# Nanobody design against a DUF2442 domain-containing protein

The target is a DUF2442 domain-containing protein from Bacillota.

Target sequence: MEIGLREIKTVYPIGNHHLILEFDEDDYRVVDIRPFLRGPMFEPLMDGAFFKRARVDHESGTVTWPNGADLDPQVLYENSVPLKLRSVERKNIRFRR

Starting nanobody, numbered sequentially along the chain: QVQLVESGGGLVQAGGSLRLSCAASRSISDIYAMGWYRQAPGKQRELVADILSDGSTYYADSVKGRFTIARDNAKNTAYLQMNSLKPEDTAVYYCNAALRPSSSDELWGQGTQVTVSS

All structures and outcomes here are computed, and none is an experimental measurement.

## CDR2 and CDR3 contacts

Candidate 1 swaps Y58V in CDR2 and S102P in CDR3, and predicted affinity goes down. In the parent, Y58 rests against target A49, F50 and R53, and S102 forms a backbone hydrogen bond with target V56. Proline has no backbone NH and restricts the loop, which may disturb that pairing. The candidate cannot be placed reliably on the target, so its new contacts are unknown.

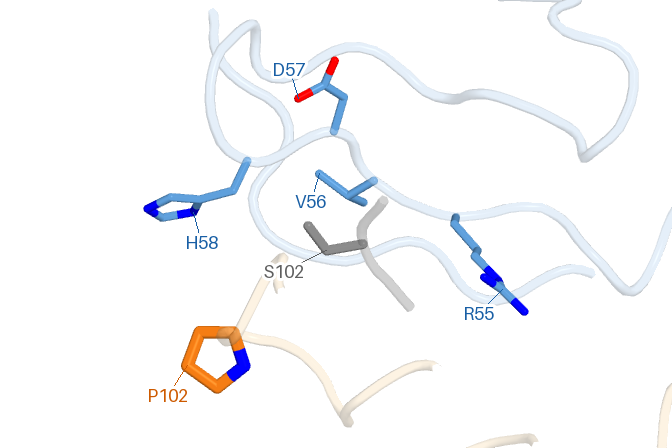
S102P laid onto the parent's pose near target R55, V56, D57 and H58, with the old side chain gray, the new one orange and target residues blue. Dashes in these pictures mark polar contacts in a single prediction; a bond that most other predictions lack is treated as absent in the text.

According to the prediction, candidate 2, with S56E and E106Y, is worse at holding the target. S56 in CDR2 only grazes target K52 and R53, while E106 in CDR3 forms a salt bridge with target R55. No dependable pose emerges. Tyrosine cannot supply the negative charge for that bridge, a plausible cost, although S56E may also contribute.

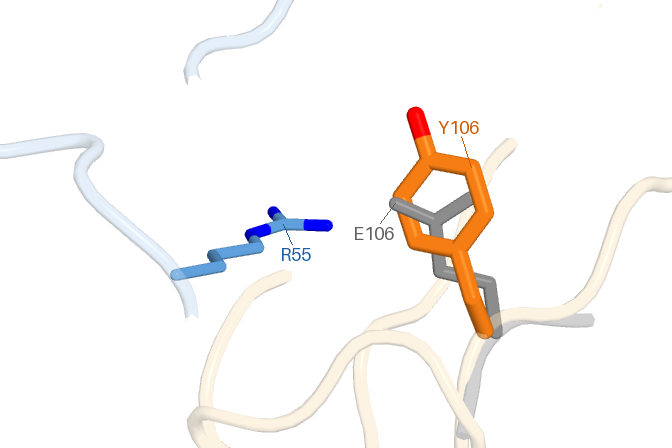
E106Y laid onto the parent's pose beside target R55.

Candidate 3 pairs Y58V with A98Q in CDR3, and the expected effect on affinity is beneficial. A98 hardly reaches target R55, whereas the longer, polar Q98 hydrogen-bonds to target R53. V58 sits against target D47 and F50.

The whole pose shifts. Binder Y32 gains a hydrogen bond to the backbone of target K52, binder A33 meets target R53, and binder Y37 meets target N67. Binder L47 leaves target P66, binder L52 leaves target R53, and binder D54 loses its salt bridge to target K52. Since Y58V also appears in candidate 1, the partner swap evidently matters, but Q98 is not tested alone. Both swaps carry forward into the new parent.

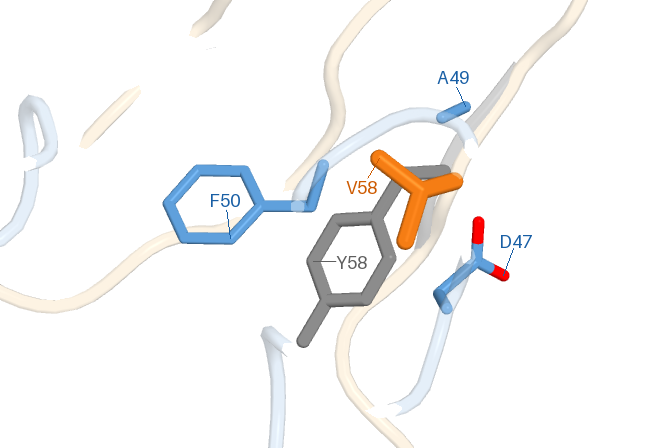
Y58V near target D47, A49 and F50, with the old binder laid onto the new pose.

## The patch around target F50

With D50S and V58K, both in CDR2, candidate 4 is predicted to bind much less tightly. The parent's D50 forms a salt bridge with target R53, and V58 covers target D47 and F50. Serine gives up the charge pairing, and lysine brings a positive charge to a partly nonpolar patch near that arginine. Either could explain why the model finds no convincing placement.

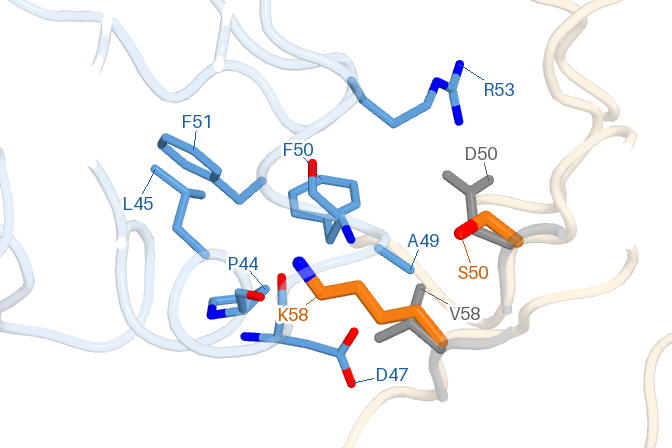
V58K and D50S laid onto the parent's pose among target P44, L45, D47, A49, F50, F51 and R53.

Candidate 5 carries V58W and S102G, and predicted affinity falls sharply. In this parent, S102 lies against target V11 and hydrogen-bonds to its backbone. Glycine removes that side chain, while tryptophan puts a much larger group where V58 meets target D47 and F50. The pose is uncertain, and the two effects cannot be separated.

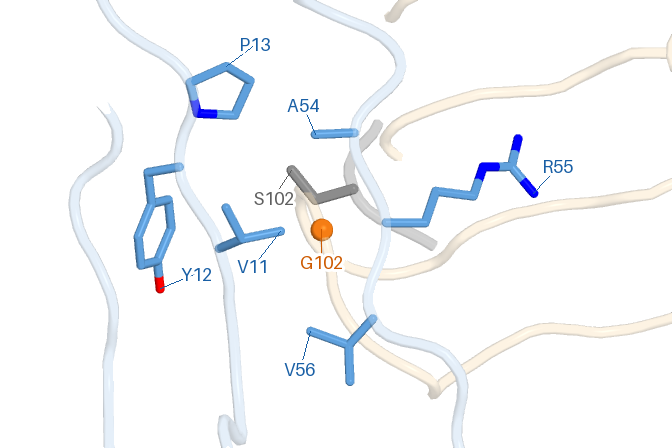
S102G with target V11, Y12, P13, A54, R55 and V56.

The prediction makes candidate 6, with V58W and E106Y, far worse at holding the target. It alters the contact with target D47 and F50 and removes the acid that pairs with target R55. No trustworthy complex results. Both candidates containing E106Y fall behind, which is consistent with a useful salt bridge, though each has a second swap.

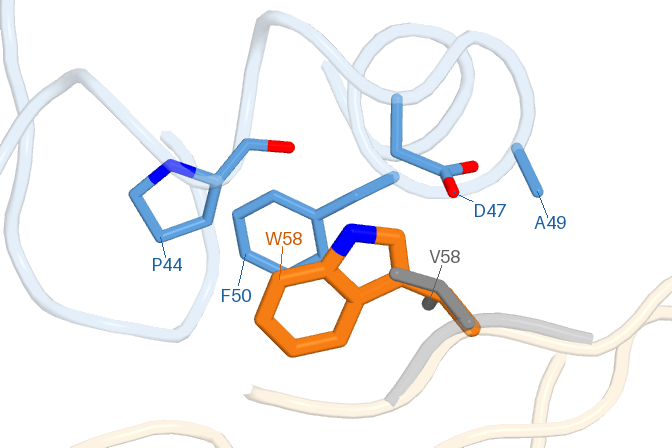
V58W laid onto the parent's pose near target P44, D47, A49 and F50.

For candidate 7, Y32F in CDR1 plus V58W, the expected effect on affinity is strongly detrimental. Phenylalanine keeps the ring of Y32 but lacks its hydroxyl, the likely donor to the backbone of target K52. That loss comes alongside the added bulk beside target F50. Without a settled pose, it is unclear what this parent fails to accommodate.

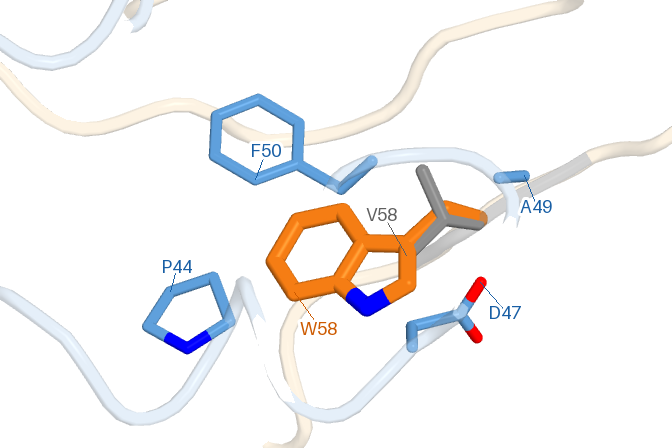
V58W laid onto the parent's pose, with target P44, D47, A49 and F50.

With V58W and R100E, candidate 8 appears in the model to bind less tightly. R100 in CDR3 has no lasting target contact, so the charge reversal breaks no identified interaction, and the candidate's own placement is unresolved. Every pairing of V58W on this parent loses ground, which suggests that the large ring is hard to fit in this setting.

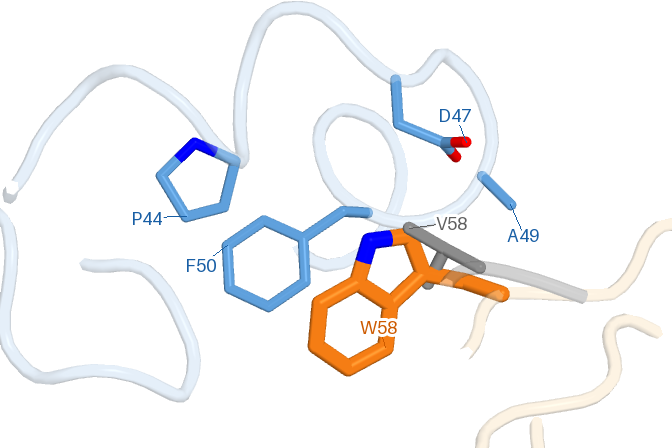
V58W beside target P44, D47, A49 and F50.

## Around target R53

Candidate 9 swaps D50N and S56D, and predicted affinity drops steeply. Asparagine is close to aspartate in shape but neutral, so it cannot keep the salt bridge to target R53. The added acid is at position 56, where the parent only brushes target A49. No reliable pose is found, and an acid there apparently does not stand in for D50.

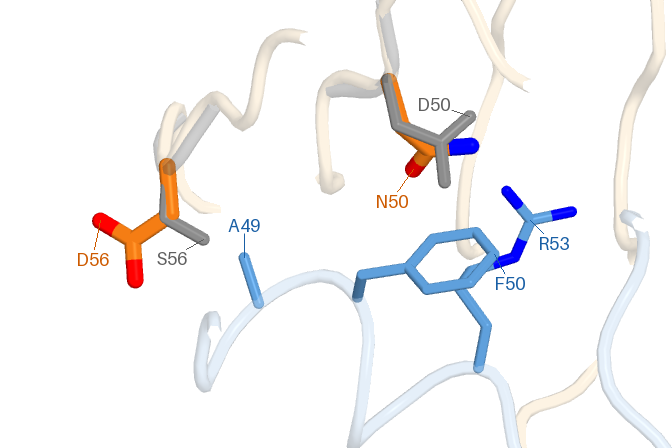
D50N and S56D laid onto the parent's pose near target A49, F50 and R53.

According to the prediction, Q98E and S103Q make candidate 10 much worse at holding the target. Q98 hydrogen-bonds to target R53, and S103 makes only slight contact with target R55. Glutamate might seem a natural partner for arginine, but it cannot donate hydrogen bonds as an amide does, and binder D50 already pairs with that charge. This explanation is tentative, since the pose is undetermined and S103Q also adds bulk.

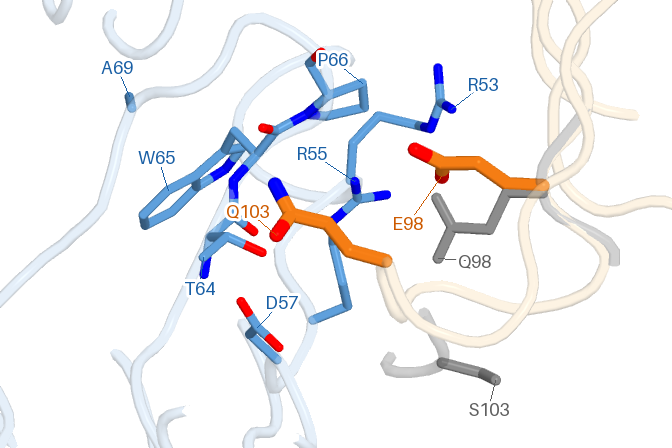
Q98E and S103Q laid onto the parent's pose among target R53, R55, D57, T64, W65, P66 and A69.

## CDR3 and the strand around target R55

Candidate 11 combines R100E and S102G, with a beneficial effect on predicted affinity. Position 100 has no persistent contact before or after. Position 102 trades serine's contacts with target V11 for a backbone-to-backbone hydrogen bond with target A54. Binder S104 gains a backbone hydrogen bond to target R55 and contact with target H58, and binder V58 now also touches target A49.

Glycine's flexibility may let the loop settle along the strand, and glutamate may suit this arginine-rich surface. Each swap earlier lost ground alongside V58W, and neither is tested alone. Both carry forward into the new parent.

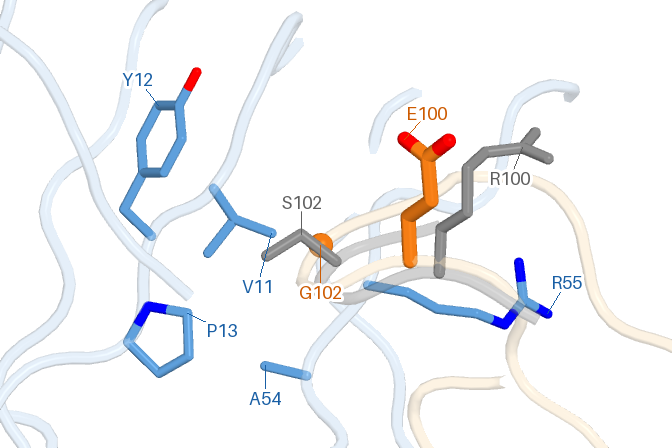
S102G and R100E with target V11, Y12, P13, A54 and R55.

With V58I and E106D, candidate 12 is predicted to bind less tightly. V58 touches target D47, A49 and F50, but I58 keeps only F50. The shorter D106 retains the salt bridge to target R55 while losing glutamate's packing against it. Binder S104 loses its backbone hydrogen bond to target R55. A like-charge approach between binder D61 and target E43 also disappears, but that relief evidently does not offset the losses.

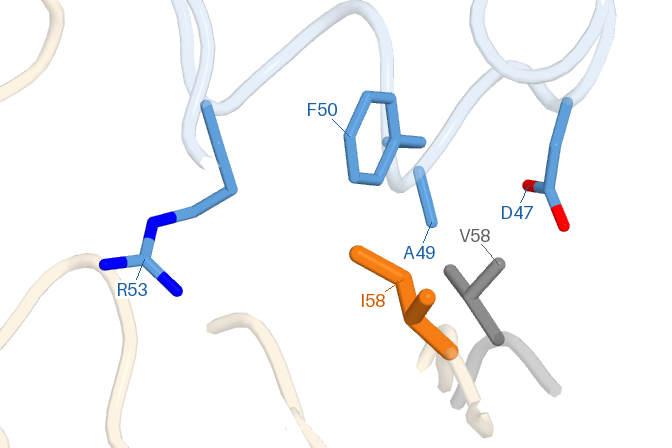
V58I near target D47, A49, F50 and R53.

Candidate 13 carries S56G and S104T, and predicted affinity declines. Position 56 skims target A49 with either residue. T104 stays against target H58 and hydrogen-bonds to it, but lacks serine's backbone bond to target R55. The branched side chain may seat the loop differently, although extra flexibility from G56 could also be responsible.

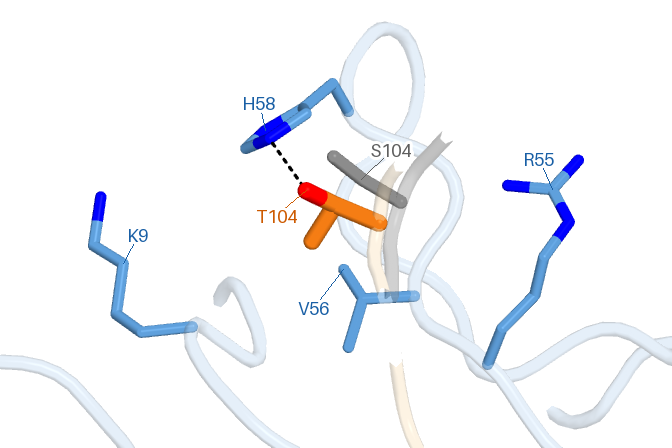
S104T with target K9, R55, V56 and H58.

The model rates candidate 14, with N96I and S104T, far worse at holding the target. N96 in CDR3 hydrogen-bonds to target R53, which isoleucine's side chain cannot do, and S104 contacts target R55 and H58. Candidate 13 keeps a defined pose with T104, whereas this one does not. The comparison points to the loss of a polar partner for target R53 as the larger problem.

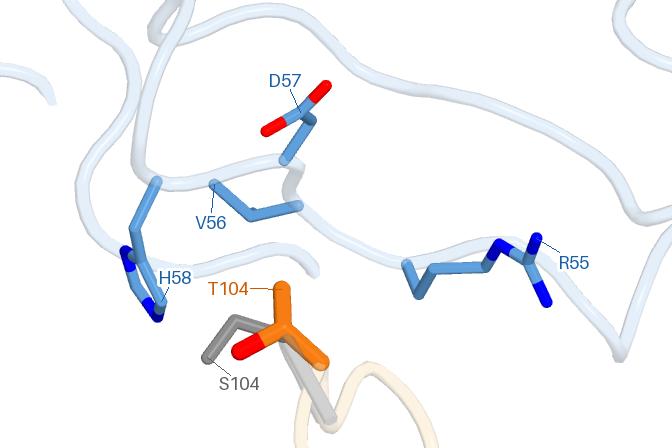
S104T beside target R55, V56, D57 and H58.

For candidate 15, S53Q in CDR2 plus E106D, little or no effect on affinity is expected, and the parent stays. Neither residue at position 53 engages the target consistently. D106 again keeps the salt bridge to target R55, while the packing there and the backbone bond from binder S104 are lost. The shorter acid therefore seems tolerable, which makes V58I the likelier cause of the decline in candidate 12.

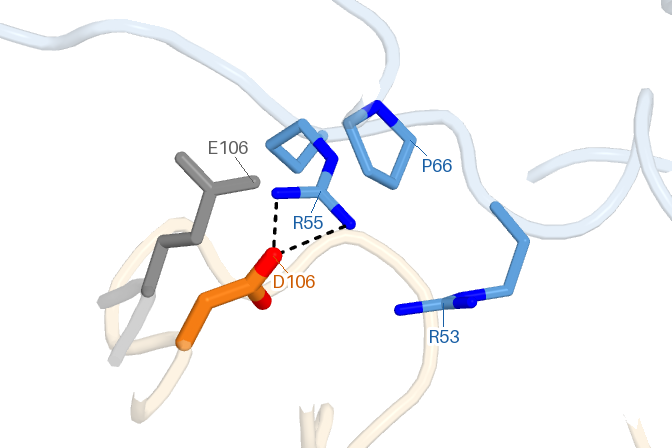
E106D with target R53, R55 and P66.

With S53Y and S103P, candidate 16 is predicted to bind far less tightly. S53 has no regular target contact and S103 only grazes target R55 and V56, so the old contacts do not explain the drop, and the new ones cannot be assigned. One possibility is that proline distorts the loop between G102 and S104, both of which hydrogen-bond to the target strand.

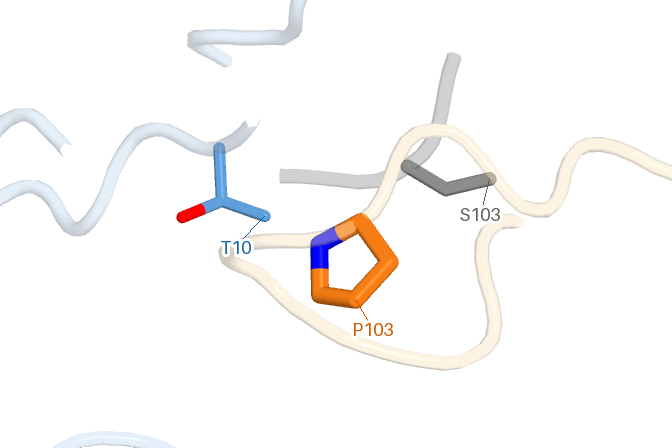
S103P near target T10.

## Target residues D47 to R53

Candidate 17 swaps Y32F and V58W, and predicted affinity rises. F32 lies against target K52 in place of tyrosine's hydrogen bond to that residue's backbone. W58 covers target D47 and F50, giving up valine's contact with target A49. Binder L47 regains target P66, and the like-charge approach of binder D61 to target E43 is gone. Binder Y37 loses its contact with target F50 and its hydrogen bond to target R53.

These are the same swaps as in candidate 7, and the two parents differ only by R100E and S102G. The reseated CDR3 may allow a pose in which the aromatic rings fit. Both swaps carry forward into the new parent.

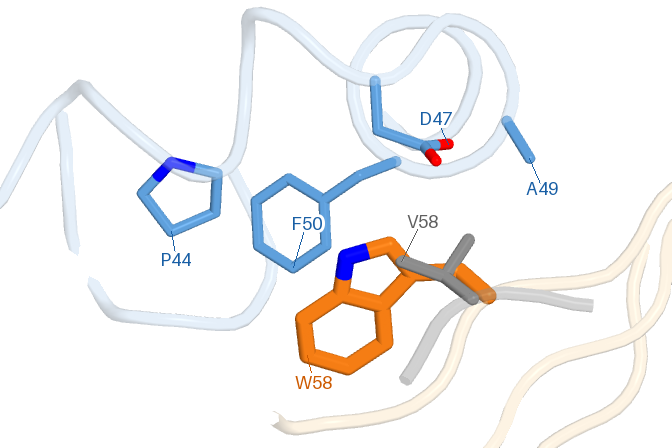
V58W with target P44, D47, A49 and F50.

According to the prediction, D50N and E100D make candidate 18 much worse at holding the target. D50 rests on target R53 and forms a salt bridge with it, while E100 in this parent lies against target R97. The swaps neutralize the first acid and shorten the second, and the model cannot settle on a pose. Every candidate that removes the charge at position 50 falls sharply, making D50N the main suspect, although it never appears alone.

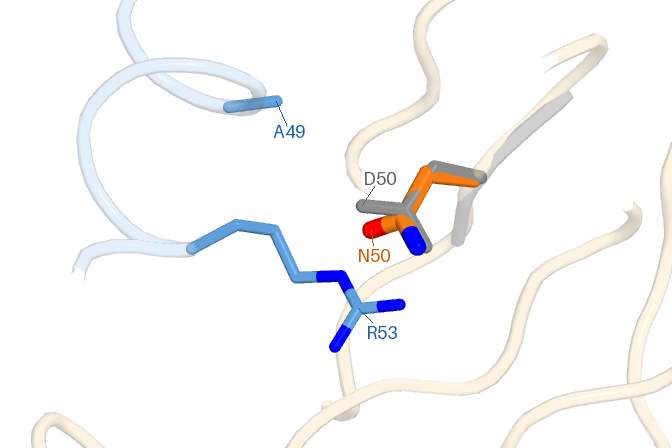
D50N laid onto the parent's pose near target A49 and R53.

## The resulting complex

Candidate 17 is the best design overall. It differs from the start by Y32F, Y58W, A98Q, R100E and S102G. Its predicted binding is far better than that of the start, and the modelled interface is moderately confident.

Final sequence: QVQLVESGGGLVQAGGSLRLSCAASRSISDIFAMGWYRQAPGKQRELVADILSDGSTWYADSVKGRFTIARDNAKNTAYLQMNSLKPEDTAVYYCNAQLEPGSSDELWGQGTQVTVSS

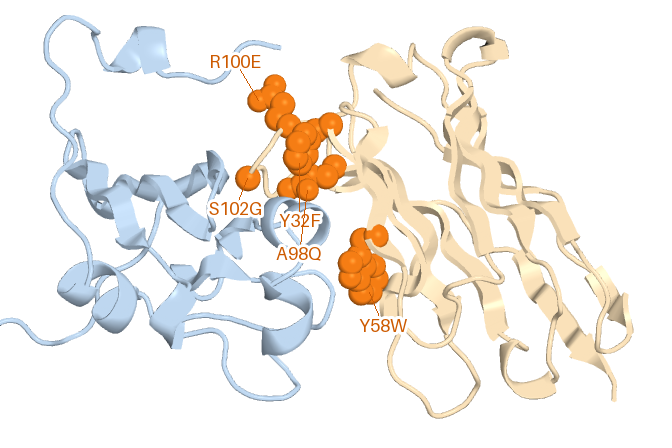
The whole final complex, with the target pale blue, the binder pale orange and the side chains that differ from the start as orange spheres.

## What the target wants from a binder

The predictions favor a polar cluster around target R53: an acid at binder position 50 and neutral amides at 96 and 98, with Q98 also reaching the backbone of target A54. Target R55 is best served by an acid at binder position 106, where glutamate adds packing and aspartate seems tolerated.

Along CDR3, the favored combination is E100 against target R97, P101 against target Y12 and P13, a flexible G102 bonded to the backbone of target A54, and a small S104 hydrogen-bonded to target H58. Aromatic side chains suit the flanking surface, with F32 on target K52 and W58 on target D47 and F50, but this pair helps only once E100 and G102 are present. Binder framework residues Y37 and L47 cover target P66.

The predictions argue against removing the charge at binder positions 50 or 106, replacing the amides at 96 or 98, and placing proline at 102 or 103, threonine at 104, or lysine or isoleucine at 58. All of these are tested in pairs, so each warning is an inference, best supported for the repeated loss of D50.